The target is subunit Rpo4 of the DNA-directed RNA polymerase from Ignisphaera: MAYEVLEFHDIPNAVAKKLLEKYFQKLGGNVSELARAVMEYLDRVVKCDEDVAEELYNELKKYGFKEASISMILNIIPQSIDELKTLLVFEESIPDENVLKGIVEEINRSCSGKKA

The starting binder is a nanobody (VHH) of 125 residues: DVQLVESGGGSVQAGGSLRLSCAASGKISGISVMGWFRQAPGKEREGVAAGYRFLSTPYYADSVKGRFTVSLDNAENTVYLQMNSLKPEDTALYYCAAAPPPYSMELRPEDVDYWGQGTQVTVSS

Predicted starting complex, target first:
């Protein structure tokens, strides 16, 4: 029996970590070596709390940014307007720099205190 | 639809204070900016202040900076305008406005999706 992909969504590492944690809980610790290695990777690279990242993802979608762009933004956590602009190069239009500055500030404020 | 209901207008002596409020109801999920415009008789509607759901720094017109404070209560979907040190030139019909996420910090009339009915502010000498 074959299955089909009905749709897919690019998501940041923090949201992927949240989803994988739910699967680990459902499986009762009965997980493959590959799944464990992926979780170890996500623990190391995620820079923002999963619930905070999910909320930021939804807010950034309201700007009409592509899901891939938002996911890169939340994986990298840009520290400057210039860094944010490089993550938006595939967007047809982007907000003014004062708005971009506000976005950088809000992302960093919301994700503060997380390990690298 | 989104409905905006203003309150708090009235008459006050120069140097006085007033606080406006505007509550939004309906399908507000696409609204990220709430703010205030004003229109004096014979003049065009001009932006006064804007608050943002996501961005922490509000916008103010130069003529009101330092005297007016806008705040947005996300839980109540309500924007407030605290107006201090009022001057006769602040006399106008004040409109609540709601808009999608901004491409610039200034809220322009053409970007507004929903308008309130307006509340009169009159400042006497």
């Amino acid at each position: 029996m074959a299955y089909e992909v009905l749709e897919f969504h690019d998501i940041p590492n923090a949201v992927a970590k949240k989803l994988l944690e739910k699967y680990f809980q459902k499986l009762g610790g009965n997980v493959s070596e590959l799944a464990r290695a992926v979780m170890e990777y996500l623990d190391r690279v995620v820079k923002c709390d999963e619930d905070v990242a999910e909320e930021l993802y939804n807010e950034l979608k309201k700007y009409g940014f592509k899901e891939a762009s938002i996911s890169m933004i939340l994986n990298i956590i840009p520290q400057s307007i210039d860094e944010l602009k490089t993550l938006l190069v595939f967007e047809e239009s982007i907000p003014d720099e004062n708005v971009l500055k506000g976005i950088v500030e809000e992302i960093n404020r919301s994700c503060s205190g997380k390990k690298a | 639809d989104v409905q905006l209901v203003e309150s708090g207008g009235g008459s006050v002596q120069a140097g006085g204070s007033l606080r406006l409020s505007c509550a939004a109801s309906g399908k507000i999920s696409g609204i990220s900016v709430m703010g205030w415009f004003r229109q004096a008789p014979g003049k065009e509607r001009e932006g006064v202040a804007a608050g943002y759901r996501f961005l922490s720094t509000p916008y103010y017109a130069d003529s009101v900076k330092g005297r007016f404070t806008v705040s947005l209560d996300n839980a109540e979907n309500t924007v407030y305008l605290q107006m201090n040190s009022l001057k006769p030139e602040d006399t106008a019909l004040y409109y609540c406005a709601a808009a999608p996420p901004p491409y610039s910090m200034e809220l322009r009339p053409e970007d507004v999706d929903y308008w309130g009915q307006g509340t009169q502010v009159t400042v006497s000498s």

The site combines helical target residues, including E59, L60, K62, Y63, N98, V99, G102, I103 and E106, with a loop running from S93 to D96. The binder's CDR2 lies against the helices, while its CDR3 reaches both helices and loop. Numbering is sequential along each chain and follows no antibody scheme.

All structures and binding effects here are computed, and none is measured. Each trial alters the baseline, meaning the best design so far.

## Trial 1: P101L+S104D

In the binder's CDR3, P101 rests against target K62 and Y63, and S104 grazes D96 and V99. P101L+S104D is predicted to weaken affinity greatly, and the variant has no reliable placement on the target. Losing proline may loosen the loop, and aspartate may repel D96, but the two effects cannot be separated.

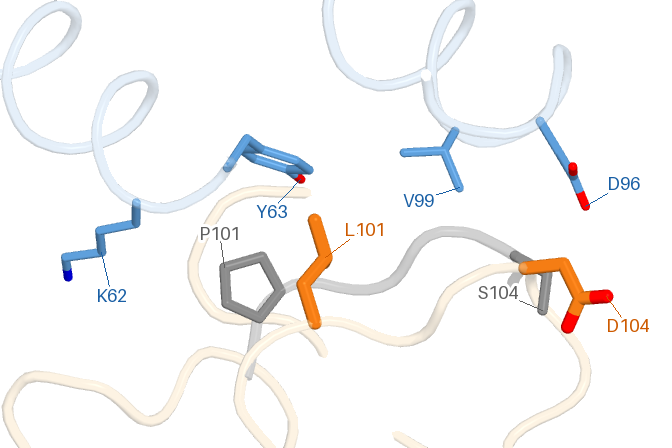
P101L+S104D on the baseline's pose, near target K62, Y63, D96 and V99, with old side chains gray, new ones orange and target residues blue. Here and below, any dashes link polar atoms that lie close in one sampled model; some don't hold up in repeat predictions, and the text doesn't count them.

## Trial 2: F54G+L55A+S56T+Y103P

In CDR2, F54 contacts target L56, E59, L60, Y63, I103 and E106, L55 covers G102 and I103, and S56 brushes E106 and R109. In CDR3, Y103 lies along target S93, I94 and P95 and makes a backbone hydrogen bond with D96.

For this variant, the modelled interface binds far worse, with no dependable pose. The changes strip nonpolar surface from CDR2, and proline has no backbone NH to donate, so several causes are plausible.

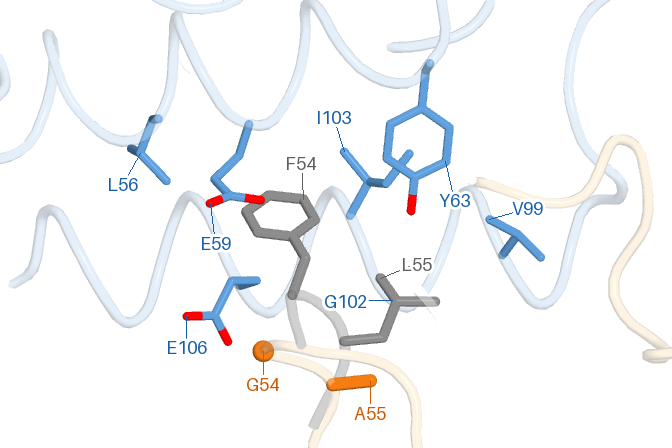
F54G and L55A on the baseline's pose, facing target L56, E59, Y63, G102, I103 and E106.

## Trial 3: F54L+Y103M

Two aromatics become aliphatic: binder F54, set among the target helices, and Y103, beside the S93 to D96 loop. The variant is predicted to bind better and becomes the baseline.

L54 keeps target E59, L60, Y63 and E106 but gives up L56 and I103. M103 retains the loop contacts and the D96 backbone bond, while binder R53 now sits near the like-charged target K62. Neither ring appears essential, though the contacts do not explain the gain.

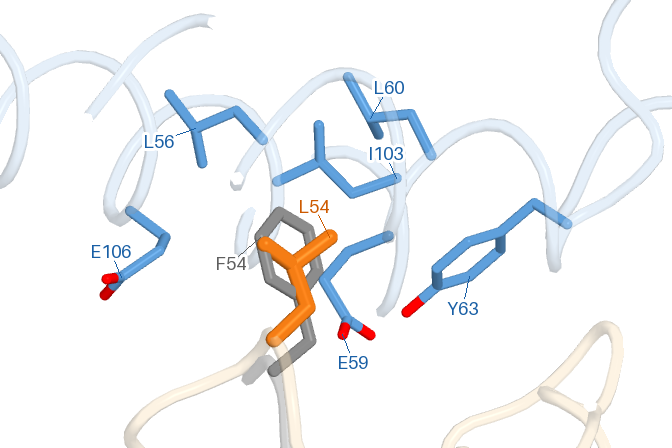
F54L among target L56, E59, L60, Y63, I103 and E106.

## Trial 4: P101H

Histidine replaces the CDR3 proline that leans on target K62 and Y63. Predicted affinity drops sharply. H101 keeps both contacts and hydrogen-bonds to the backbone of Y63, and binder P102 also meets Y63. Added contacts therefore need not mean a better design. Proline restricts its own backbone, and that may matter more here.

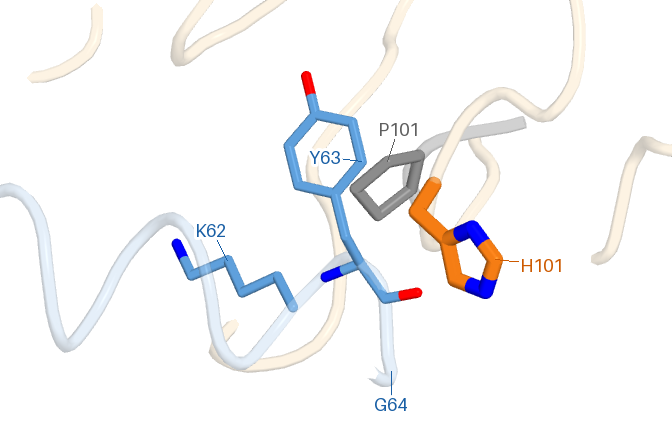
P101H beside target K62, Y63 and G64.

## Trial 5: I28T+R53K+M103H+E110S

Binder I28 in CDR1 and E110 in CDR3 have no lasting target contact. R53 is close to target K62, and M103 lines the S93 to D96 loop. With these changes the interface is expected to bind better, and all four carry forward.

K53 remains near K62 but now lies against target E59 and forms a salt bridge with it. H103 keeps I94, P95 and the D96 backbone bond, leaves S93, and hydrogen-bonds to the backbone of Y63. T28 and S110 make no consistent contact. The new polar pairings may account for the gain, but no change is tested alone.

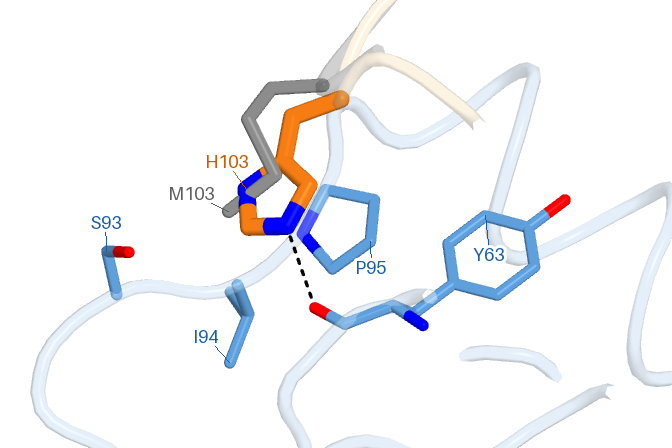
M103H with target Y63, S93, I94 and P95.

## Trial 6: S32G

S32, in the binder's CDR1, hydrogen-bonds to target E59, and glycine removes its side chain. The S32G variant is predicted to bind better, so it is the new baseline.

G32 only skims target K62, and binder K53 no longer nestles against E59. In exchange, binder I31 gains a backbone hydrogen bond to K62, L55 reaches V99, and H103 hydrogen-bonds to S93. Glycine's small size and backbone freedom probably let the binder settle more closely across the site.

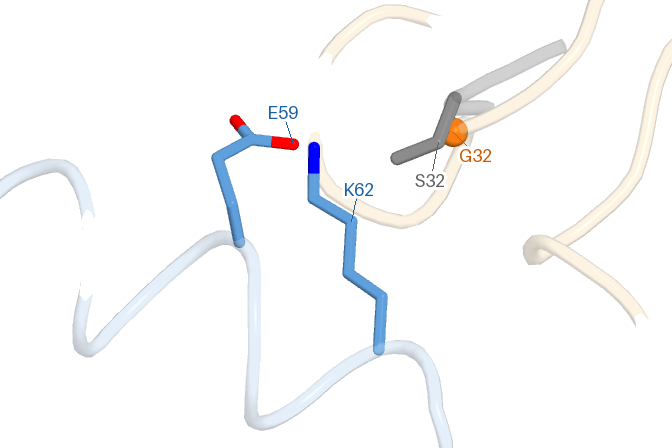
S32G near target E59 and K62.

## Trial 7: G32R+P101T+S104Q+M105D

Binder G32 is at the edge of target K62, and P101 contacts K62 and Y63. S104 lightly touches D96 and V99, while M105 lies over N98 and V99. Together the changes greatly reduce predicted affinity, leaving the binding pose uncertain. Arginine beside a lysine, a lost proline and a carboxylate against valine could each contribute.

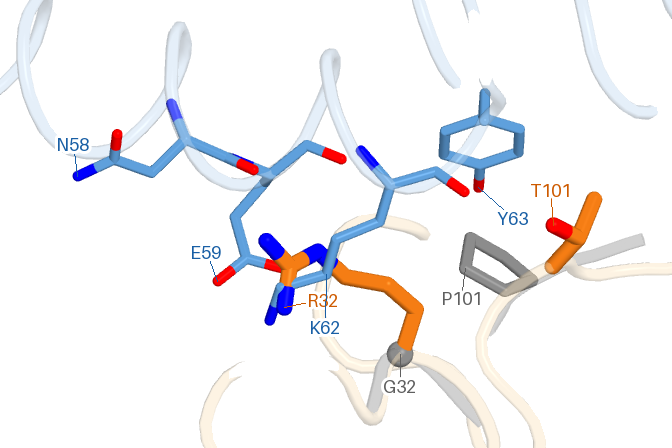
G32R and P101T on the baseline's pose, near target N58, E59, K62 and Y63.

## Trial 8: G32S+P100L

Serine returns to CDR1 and leucine enters CDR3, replacing residues that both just reach target K62. For this pair, the computed interface binds worse.

L100 presses against K62, S32 recovers its hydrogen bond to E59, and binder K53 meets E59 again. However, L55 loses target V99 and H103 loses its bond to S93. This largely reverses trial 6, which points to the serine, although P100L may share the cost.

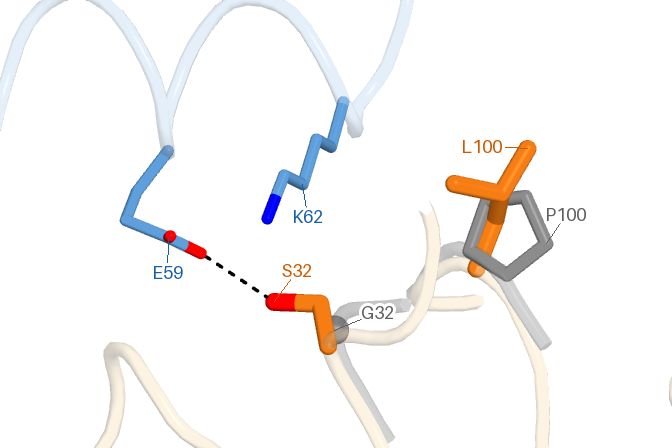
G32S+P100L beside target E59 and K62.

## Trial 9: M105W

The CDR3 methionine covering target N98 and V99 becomes a larger, stiffer tryptophan. The M105W variant is expected to bind worse. W105 touches the same residues, but binder L55 loses V99. Since both binder positions approach this valine, the indole may crowd a space that flexible methionine can share.

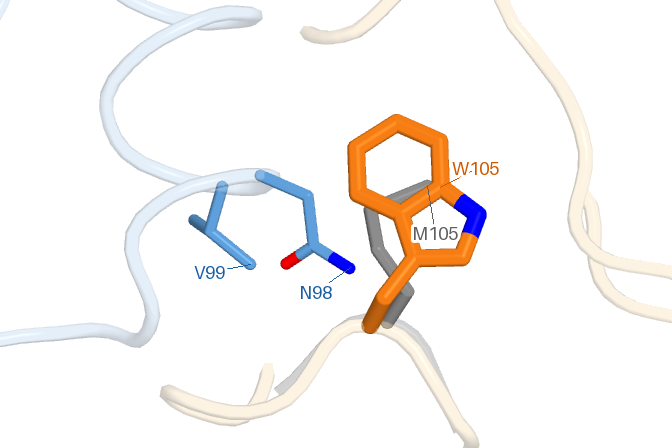
M105W against target N98 and V99.

## Trial 10: L54T+P101L

Binder L54 now contacts target E59, L60 and E106, and P101 still meets K62 and Y63. L54T+P101L weakens predicted affinity severely, and no trustworthy pose emerges. Threonine is shorter and more polar than leucine, so it may fill the space poorly. Given trial 4, losing the proline could also be enough.

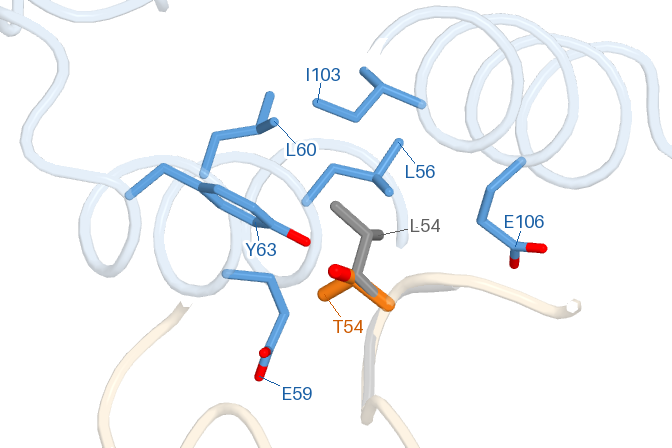
L54T on the baseline's pose, among target L56, E59, L60, Y63, I103 and E106.

## Trial 11: S29F

S29, in CDR1, makes a backbone hydrogen bond to target K62. With phenylalanine here, the interface is predicted to bind far worse, and the binder's position becomes uncertain. Phenylalanine has the same backbone groups as serine, so the old contact does not explain the loss.

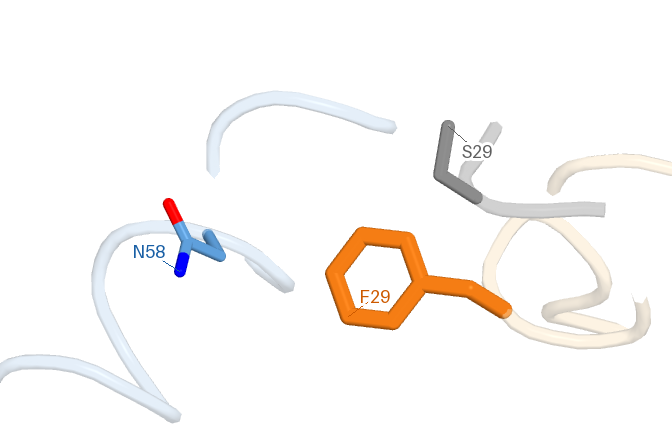
S29F near target N58.

## Trial 12: L55N

In CDR2, L55 spans target V99, G102 and I103. The L55N variant binds worse in the prediction. N55 retains only G102. Valine and isoleucine side chains offer an amide no hydrogen-bonding partner, so this patch likely prefers a hydrocarbon of similar size.

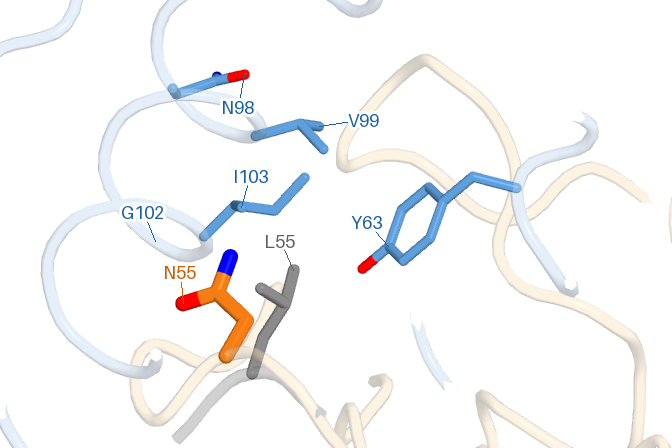
L55N with target Y63, N98, V99, G102 and I103.

## Trial 13: S29T+G32Y

Both CDR1 positions neighbor target K62, S29 through its backbone hydrogen bond and G32 through a glancing contact. The pair is predicted to weaken affinity greatly and yields no convincing pose. A large ring at 32 could obstruct the close approach that glycine seems to allow, but branching at 29 may also hurt.

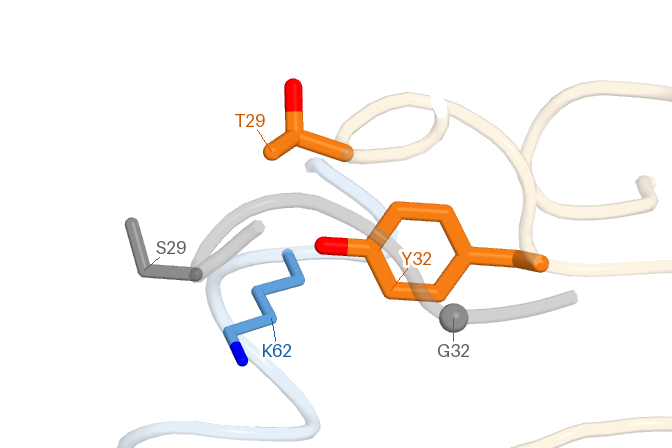
S29T+G32Y near target K62.

## Trial 14: S29Y

Tyrosine replaces the CDR1 serine whose backbone bonds to target K62. For S29Y, the modelled interface binds about as well, and the baseline stays unchanged.

Y29 preserves the backbone bond, while binder L55 loses target V99, so that contact alone does not decide an outcome. Tyrosine differs from phenylalanine only by a hydroxyl, so bulk alone cannot explain trial 11. Polarity may help, but the contacts do not show how.

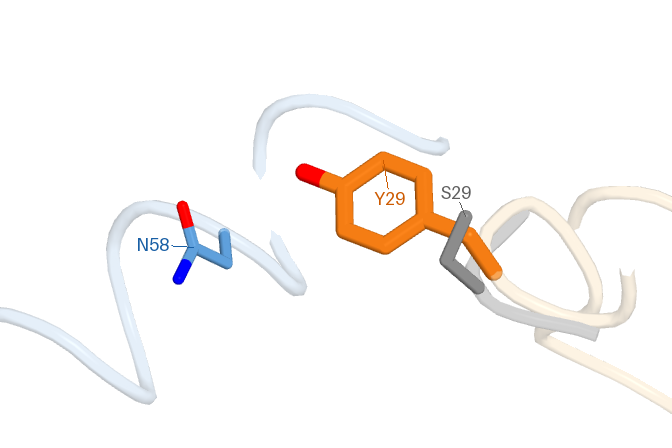
S29Y near target N58.

## Trial 15: L54Y

Binder L54, lodged against target E59, L60 and E106, becomes tyrosine. The L54Y variant is predicted to bind far worse and cannot be placed with confidence. Phenylalanine occupied this position at the start, so a ring can fit. The extra hydroxyl may be hard to bury near L60, or the revised interface may leave less room.

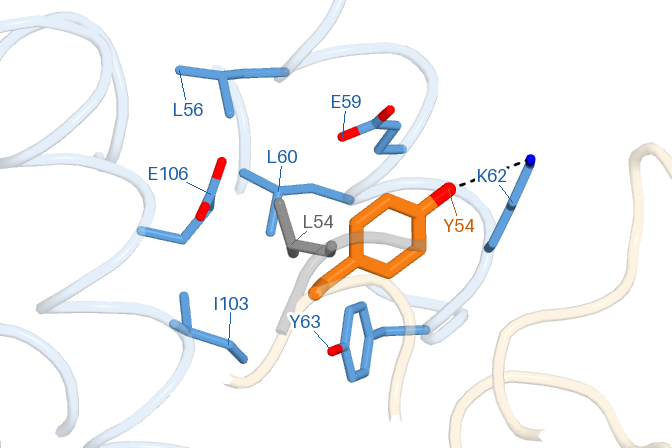
L54Y among target L56, E59, L60, K62, Y63, I103 and E106.

## Trial 16: S29D+L54I+P100V+P101H

Binder S29 bonds to target K62 through its backbone, and L54 meets E59, L60 and E106. P100 grazes K62, while P101 sits against K62 and Y63. Expected affinity falls steeply, with no well-defined pose. P101H was damaging alone in trial 4 and may suffice here, so little can be concluded about the other changes.

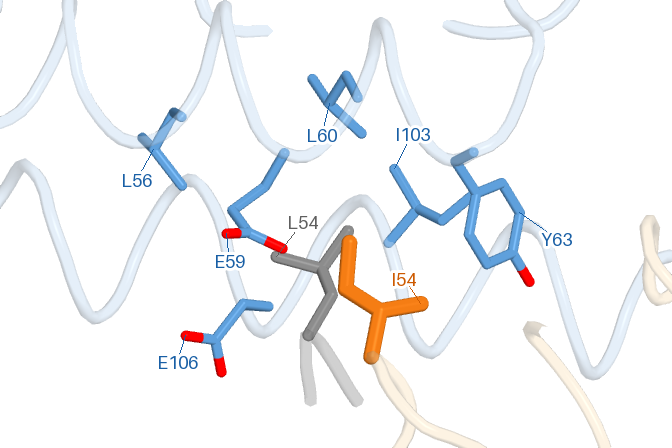
L54I among target L56, E59, L60, Y63, I103 and E106.

## Trial 17: L54Q+S104G

Glutamine replaces the CDR2 leucine facing target E59, L60 and E106, and glycine replaces the CDR3 serine bordering D96 and V99. For this variant, the predicted interface binds far worse, and its arrangement is unresolved. An amide may suit the surface around L60 poorly, and glycine may loosen CDR3. Neither effect is isolated.

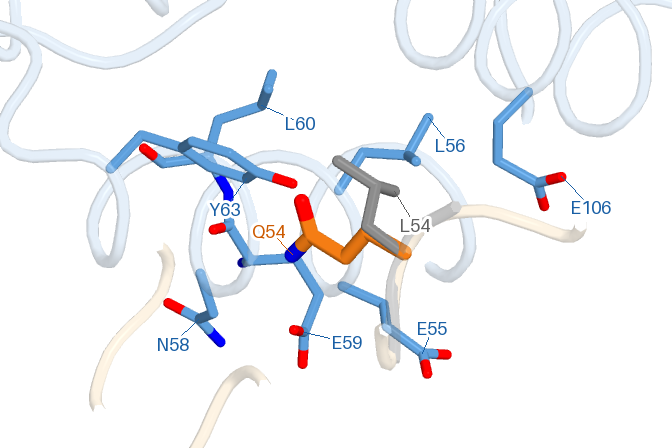
L54Q on the baseline's pose, near target L56, E59, L60, Y63 and E106.

## The best design

The best design comes from trial 6 and differs from the start by I28T+S32G+R53K+F54L+Y103H+E110S. It is predicted to bind far better than the starting nanobody, with a confidently modelled interface.

Its sequence is: DVQLVESGGGSVQAGGSLRLSCAASGKTSGIGVMGWFRQAPGKEREGVAAGYKLLSTPYYADSVKGRFTVSLDNAENTVYLQMNSLKPEDTALYYCAAAPPPHSMELRPSDVDYWGQGTQVTVSS

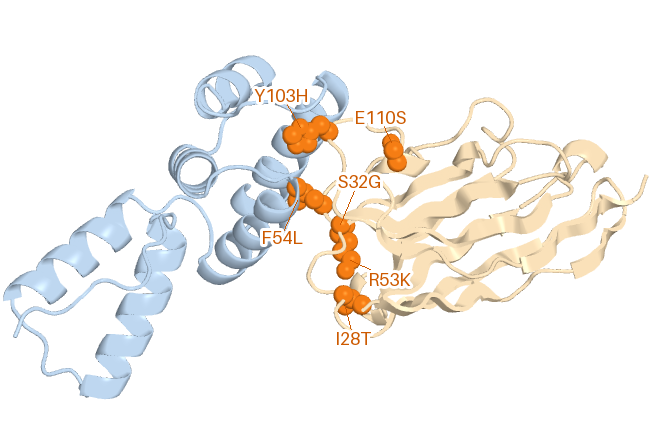
The final complex, with the target pale blue, the binder pale orange and side chains that differ from the start as orange spheres.

## What this target wants

On the helices, the predictions favor moderately sized nonpolar side chains. Binder L54 meets target E59, L60 and E106, L55 covers V99, G102 and I103, and flexible M105 lies over N98 and V99. Tyrosine at 54, asparagine at 55 and tryptophan at 105 each lower predicted binding on their own.

Around target K62 and Y63, backbone shape appears important. The predictions favor glycine at binder position 32, with the backbones of residues 29 and 31 hydrogen-bonding to K62. They also favor proline at 101, since every variant replacing it fares far worse. Position 29 accepts serine or tyrosine, while phenylalanine is best avoided. Binder K53 stays near K62 despite their like charges, and its separate value is untested.

At the target loop, tyrosine, methionine and histidine at binder position 103 all keep the backbone bond with D96, which argues against proline there. The best design uses histidine, which lies against I94 and P95 while hydrogen-bonding to S93 and the backbone of Y63. Overall, the predictions favor a close fit across the whole site over extra bulk or an added contact at any one position.